# Shaping a minibinder against a MerR family regulator

The target is a MerR family transcriptional regulator from Actinomycetota, and the sequence used here may be just one domain of it. Members of this family bind DNA and control the expression of genes.

Target sequence: MKVTKGKRENPGMNPEGVNPEGTRKGFRKPKDEPLYVISVAARLADVHPQTLRIYERKGLLNPARVRNRRRYSEADIEQCRLIQELTQDMGINLAGVKMILDLQRSLEAMRRRVRALEEELEETRREMEERVRQVRESFRNDIVPVPRGELMLPRQANPFRSQTGFGVSPFPYPGNSPRSRS

The site is mostly helical, with contributions from nearby loops and strands. The binder is a minibinder of 65 residues.

Starting binder sequence: PPPEPDPELERELRAALEEFFTPENVADLLEGYRAGDWEEDELRWYRNADDATRRRYARKLRRLA

In silico complex, binder last:
């Protein structure tokens, strides 16, 4: 277990978590907003205040610091209750709880990545279908019969023409995929 | 700003914490106490809670810490 005393002042920049005006439903606060001093959080979680410090030292909680003092959010209190449930109801020691929570975070991160990749794949598939439809419509418009003297030149007979705006490399996934905005 | 550490209180805290927490946790908690990292409301809680209340809360963690 790594001791991190005061050196980690961190994610100070949480634009929505610390912005009460960003709360959509008016006056409800986000669960991540740091609200409670340690003695209040301990009462709400029904633990000794020093238990909260031990959980932090073991990496099970990471409360924010506001004006140089620990402040616990409702999410922190819910996490503490979960730790209590795992320890008391299932008899898991804190090292095991930390491994469980770390695995849960990793699993959720991987699930988010899978969902993001699936969405990106579906978006790419839809874009390819749309491009194919546009090309087919382009050929229909070019095929419109024209009077003999007015025949337009049009046809790029060579599909190899590097006019492809799509993934200029056929495969594999190119590093030049312009995913500029979303 | 926190008051200066009280050596008598620190000794009492060590004895109470050692009953319920591992030596490594106790050392870290007391280092924070000496550095003024403990907040005043938790010191007041400790001084005002009776012994049964302190033990009940500490015992919730003891066998698992």
């Amino acid at each position: 277990m790594k001791v991190t005393k005061g050196k980690r002042e961190n994610p100070g920049m949480n634009p929505e978590g610390v912005n009460p005006e960003g709360t959509r439903k008016g006056f409800r606060k986000p669960k991540d907003e740091p609200l409670y001093v340690i003695s209040v959080a301990a009462r709400l979680a029904d633990v000794h205040p020093q238990t909260l410090r031990i959980y932090e030292r073991k990496g099970l909680l990471n409360p924010a610091r506001v004006r140089n003092r620990r402040r616990y959010s409702e999410a922190d209190i819910e996490q503490c209750r979960l730790i209590q449930e795992l320890t008391q109801d299932m008899g898991i020691n804190l090292a095991g709880v930390k491994m469980i929570l770390d695995l849960q975070r990793s699993l959720e991160a991987m699930r988010r990545r899978v969902r993001a990749l699936e969405e990106e794949l579906e978006e790419t598939r839809r874009e390819m279908e749309e491009r194919v439809r546009q090309v087919r419509e382009s050929f229909r418009n070019d095929i419109v019969p024209v009077p003999r003297g007015e025949l337009m030149l049009p046809r790029q007979a060579n599909p190899f023409r590097s006019q492809t705006g799509f993934g200029v490399s056929p495969f594999p996934y190119p590093g030049n995929s312009p995913r500029s905005r979303s | 700003p926190p008051p200066e550490p009280d050596p008598e209180l620190e000794r009492e805290l060590r004895a109470a914490l050692e009953e319920f927490f591992t030596p490594e946790n106790v050392a870290d908690l007391l280092e924070g106490y000496r550095a003024g990292d403990w907040e005043e409301d938790e010191l007041r809680w400790y001084r005002n809670a009776d012994d049964a209340t302190r033990r009940r809360y500490a015992r919730k963690l003891r066998r698992l810490a």

Every structure and every effect on binding described here is computed, not measured. Each mutant is built on the baseline, meaning the best design so far, and compared with it. The first baseline is the starting design, for which the model finds no reliable binding pose.

## 1. N25D

We begin with N25D, whose predicted effect on binding is about neutral.

Position 25 lies in the binder's second helix. In the mutant, D25 rests against target I54 and forms a salt bridge, a pairing of opposite charges, with target K58. The baseline offers no dependable contacts for comparison. A plausible charge pair does not by itself make a better design, and N25 stays.

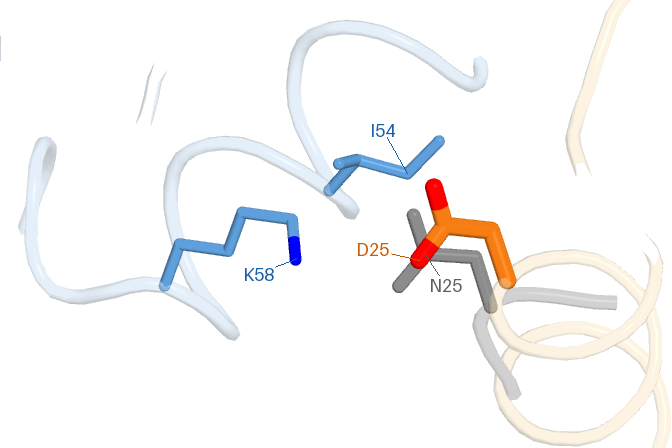
N25D beside target I54 and K58, with the old side chain in gray, the new one in orange and target residues in blue. Throughout, dashed lines are the polar contacts of just the one model drawn; the text follows the consensus of the predictions, so the two can differ.

## 2. D41M

With D41M, the modelled complex seems more loosely bound.

This replacement, in the third helix, exchanges a short acidic side chain for a longer, nonpolar one. Neither version settles into a trustworthy pose, so contacts cannot explain the decline. We keep D41.

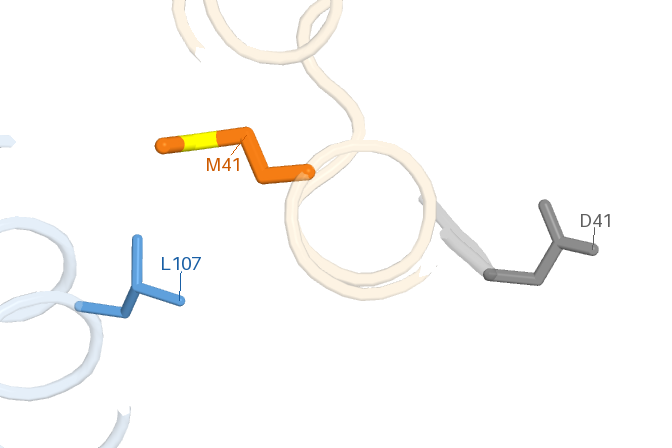
D41M with target L107, the old binder superimposed on the new pose.

## 3. E42W and Y57G

Next come E42W and Y57G together. The predicted verdict is a loss.

The third helix trades a negative charge for a bulky ring, while the fourth trades a ring for glycine, which tends to destabilize helices. Either could be costly, but the placement is uncertain both before and after, and the effects cannot be separated. Neither replacement is kept.

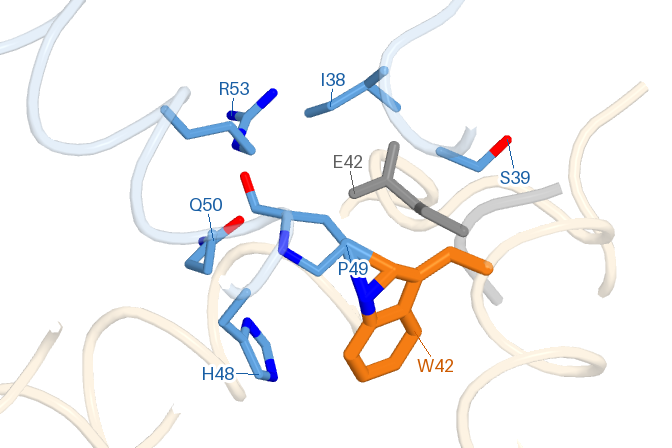
E42W near target I38, S39, H48, P49, Q50 and R53.

## 4. N25E and D37E

Two changes are made to the binder, N25E and D37E. The computed outcome for binding is a decline.

Glutamate adds a negative charge at position 25 in the second helix. At position 37, in the following loop, it lengthens an acidic side chain by one carbon. There is again no reliable pose to interpret, and we cannot assign the decline to either position. The baseline is unchanged.

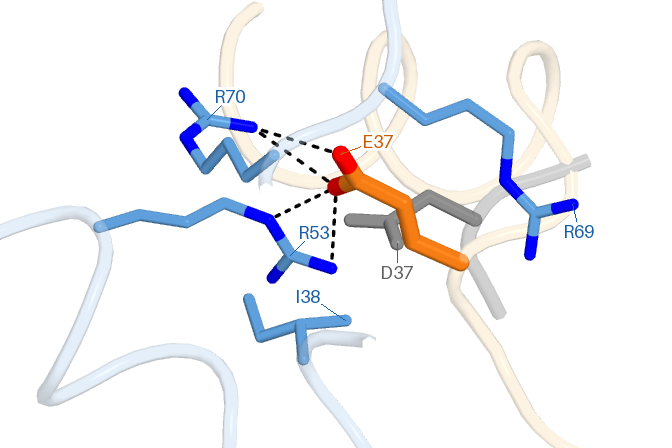
D37E with target I38, R53, R69 and R70, the old binder superimposed on the new pose.

## 5. R56K

For the R56K mutant, the interface is predicted to bind much as before.

This replacement preserves a positive charge in the fourth helix, and the new lysine forms a salt bridge with target D46. Arginine can pair with aspartate too, so lysine may offer little new, although the baseline's uncertain pose prevents a direct comparison. R56 remains.

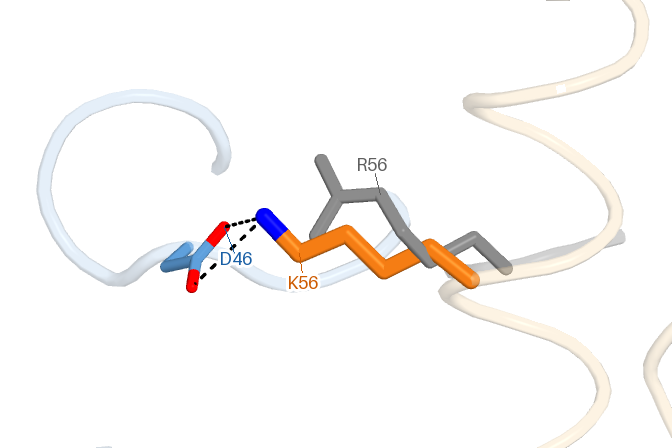
R56K and target D46.

## 6. E39K and K60R

Modelling E39K with K60R suggests poorer binding to the target.

E39K reverses a charge in the loop before the third helix, whereas K60R conserves one in the fourth helix. The reversal is the more drastic chemistry, but that does not establish it as the cause. With no credible pose for either design, the result goes unexplained, and both replacements are dropped.

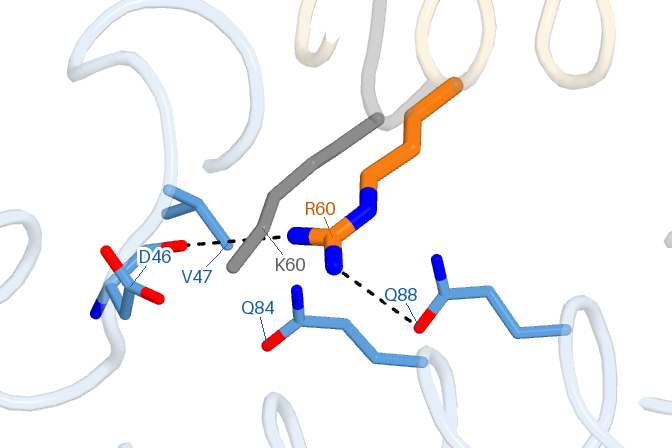
K60R near target D46, V47, Q84 and Q88.

## 7. G32E

The next replacement is G32E, and its predicted effect is favorable for binding.

Glycine at this position in the second helix has no side chain to offer, and the baseline has no settled pose. The new glutamate forms salt bridges with target R53 and R57. These arginines sit about one helical turn apart, so a single carboxylate can reach both. That pairing probably helps locate the binder, and glutamate may also steady the helix. G32E enters the baseline.

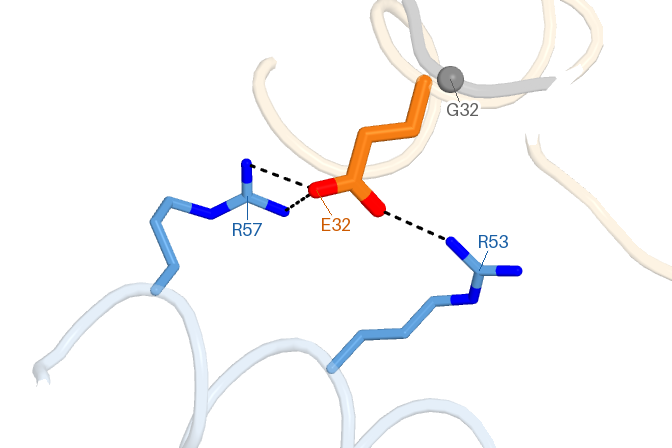
G32E with target R53 and R57.

## 8. Y46I

With Y46I, the complex seems far more tightly bound in the prediction.

Binder Y46, in the third helix, lies against target H48. Isoleucine keeps that contact and also touches target Q50. Elsewhere, binder Y57 gains a hydrogen bond to target D46, while binder K60 loses its packing against the same aspartate.

A compact, branched side chain may fit here better than a long aromatic one, letting the neighboring helices settle differently. Notice that a smaller residue can engage more of the target. Y46I is carried forward alongside G32E.

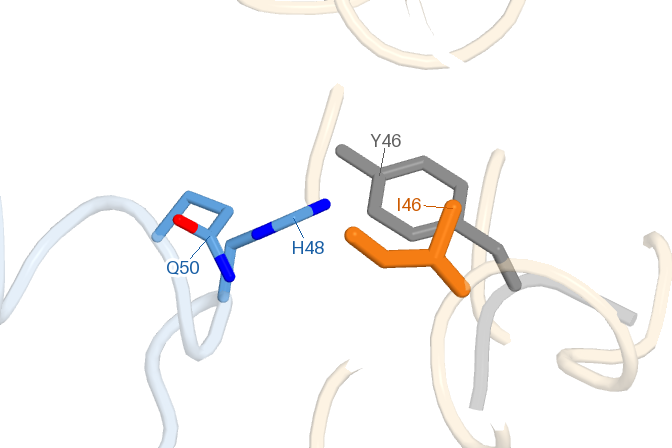
Y46I against target H48 and Q50.

## 9. F21Y and E32G

We now pair F21Y with E32G. The predicted verdict is a large loss.

F21, in the loop after the first helix, packs against target H48, Q50 and I54. Tyrosine retains these contacts and adds hydrogen bonds to H48 and T51, including the T51 backbone. Glycine at position 32, however, gives up the salt bridges to R53 and R57. Further away, binder E39 loses target R69, and binder D41 loses both its packing on target V37 and its hydrogen bond to the S39 backbone.

Undoing G32E is a likely contributor, given mutant 7, but the tyrosine's own effect is not isolated. Its extra hydrogen bonds do not rescue the pair, and the baseline stands.

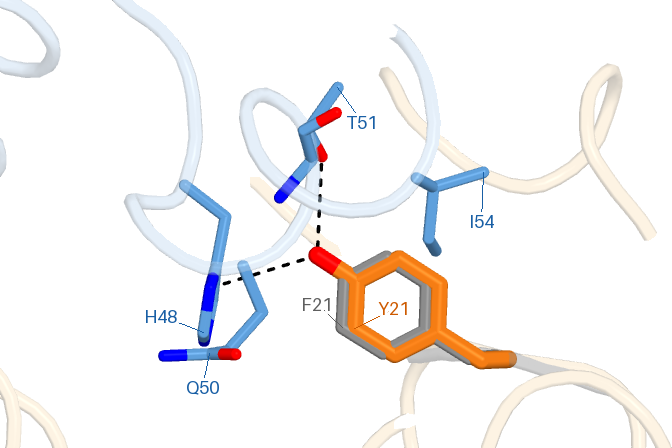
F21Y with target H48, Q50, T51 and I54.

## 10. F21D

A single change is made to the binder, F21D. The expected outcome for binding is a steep decline.

The phenylalanine ring covers target H48, Q50 and I54, and with aspartate in its place the model can no longer position the binder reliably. A short, charged side chain cannot supply that broad surface and is costly to shield from water. We infer that the ring helps anchor the interface, and F21 is retained.

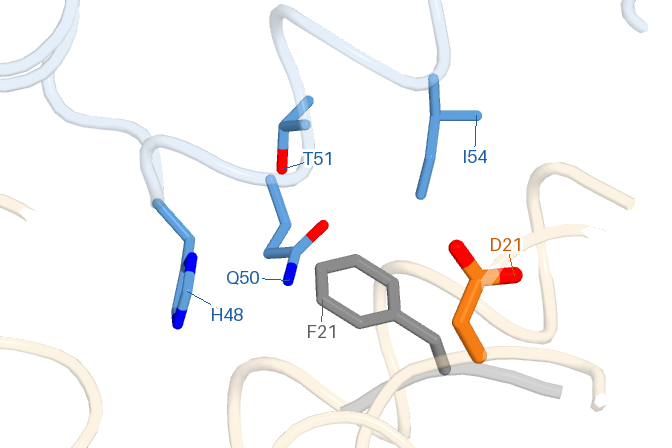
F21D near target H48, Q50, T51 and I54.

## 11. W45Y

For the W45Y mutant, the interface is predicted to bind far worse.

Both rings, projecting from the third helix, touch target H48 and P49, so the local contacts do not explain the result. The visible losses lie elsewhere: binder D41 no longer engages target V37 or the S39 backbone, and binder Y57 loses its hydrogen bond to target D46. Perhaps the larger tryptophan holds this helix at an angle that tyrosine cannot support. W45 stays.

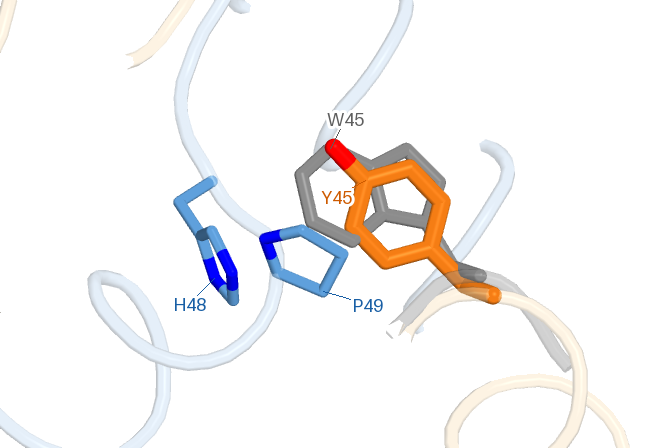
W45Y against target H48 and P49.

## 12. D37E

Modelling D37E on its own suggests poorer binding to the target.

Binder D37 forms salt bridges with target R53, R65 and R70, and its backbone hydrogen-bonds to R53. Glutamate keeps the backbone bond and the bridge to R70 but loses the bridges to R53 and R65. Binder E39 also loses a hydrogen bond to the R70 backbone, and binder D41 loses target V37 and S39.

The charge is identical, so length is the likely problem: the extra carbon seems to carry the carboxylate out of position among the arginines. This is consistent with mutant 4, and we keep D37.

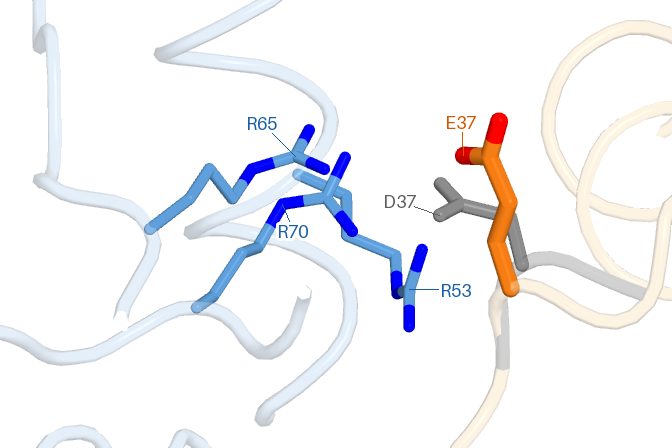
D37E with target R53, R65 and R70.

## 13. Y57W and R63Y

Now consider Y57W with R63Y. Their joint predicted effect is favorable for binding.

In the fourth helix, binder Y57 hydrogen-bonds to target D46 and packs against D46, V47 and H48. Tryptophan leaves the aspartate and lies across V47, H48 and P49. In the terminal loop, R63 only grazes target Q88, whereas tyrosine rests on both T87 and Q88. Binder W45 also gains target A42 and R43, and binder I46 gains P49.

Broader packing plausibly outweighs the lost hydrogen bond, though neither replacement can be credited alone. Binder E39 loses its bond to the R70 backbone, and D41 loses V37 and S39. The same losses appear in mutant 12, so they need not signal a poorer design. Both replacements join the baseline.

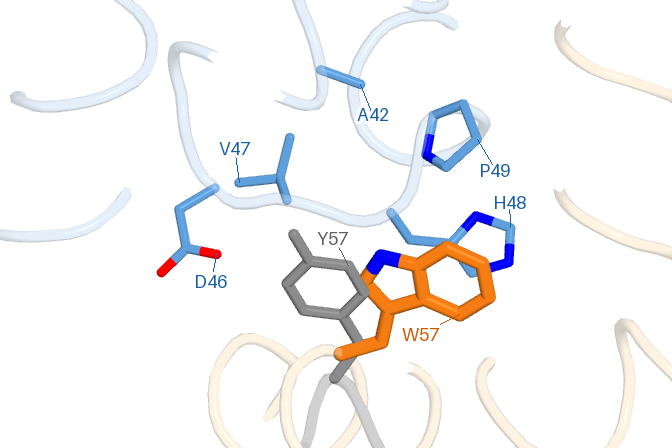
Y57W with target A42, D46, V47, H48 and P49.

## 14. E42K and L64W

With E42K and L64W, the modelled complex seems far more loosely bound.

In the baseline, binder E42 packs against target I38, hydrogen-bonds to Q50 and forms a salt bridge with R53. L64, in the terminal loop, nestles against target I54 and Y55. The mutant has no dependable pose. Lysine may be repelled by R53, and tryptophan may crowd the space that leucine fills, but this pair cannot tell us which matters. Both are set aside.

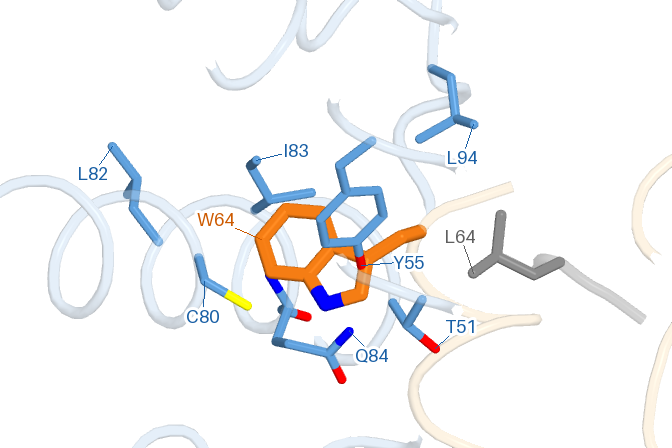
L64W with target T51, Y55, C80, L82, I83, Q84 and L94, the mutant superimposed on the earlier design's pose.

## 15. E42R

Here the replacement is E42R alone. The predicted verdict is a large loss.

Glutamate's contacts with target I38, Q50 and R53 give way to an uncertain placement of the whole binder. Arginine removes an attraction to R53 and would put a like charge beside it. Tryptophan, lysine and arginine all lack the carboxylate, and all occur in poorer mutants, although only arginine is tested alone. Position 42 appears to need its negative charge, so E42 stays.

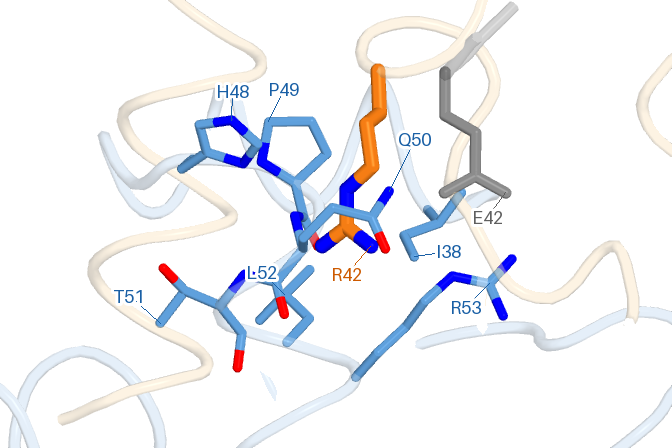
E42R with target I38, H48, P49, Q50, T51, L52 and R53, the mutant superimposed on the earlier design's pose.

## The resulting design

The best design is mutant 13, which carries G32E, Y46I, Y57W and R63Y. It is predicted to bind far better than the starting design, and its interface is modelled with confidence.

Final binder sequence: PPPEPDPELERELRAALEEFFTPENVADLLEEYRAGDWEEDELRWIRNADDATRRRWARKLRYLA

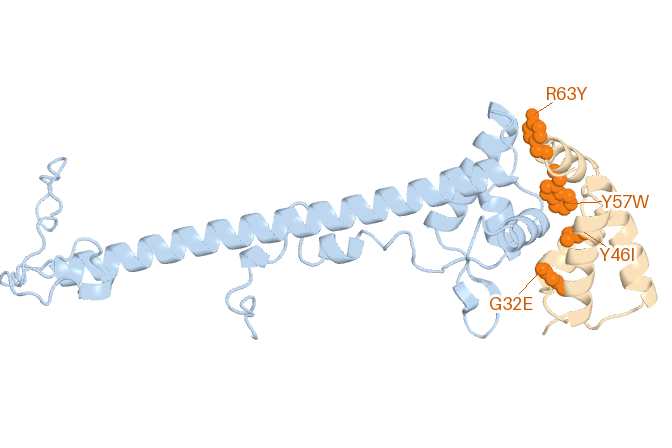
The final complex, with the target in pale blue, the binder in pale orange and side chains that differ from the start as orange spheres.

## What this target wants

The predictions favor acidic side chains facing the target's arginines. Binder E32, D37 and E42 converge on target R53, with E32 also reaching R57 and D37 reaching R65 and R70. Binder D28 pairs with target R57 as well, though it is never varied.

They also favor well-fitted packing over target V47, H48, P49, Q50 and I54. This calls for an aromatic ring at binder position 21, tryptophan at 45 and a compact isoleucine at 46. Tryptophan at 57 and tyrosine at 63, the latter reaching target T87 and Q88, are supported as a pair. Binder L17, F20, L29, W38 and L64 add packing, and K60 pairs with target D46, but their individual contributions are untested.

The predictions argue against a positive charge at binder position 42, aspartate at 21, glycine at 32 and tyrosine at 45 or 46. They also disfavor lengthening D37, because at this site the reach of a side chain appears to matter along with its charge.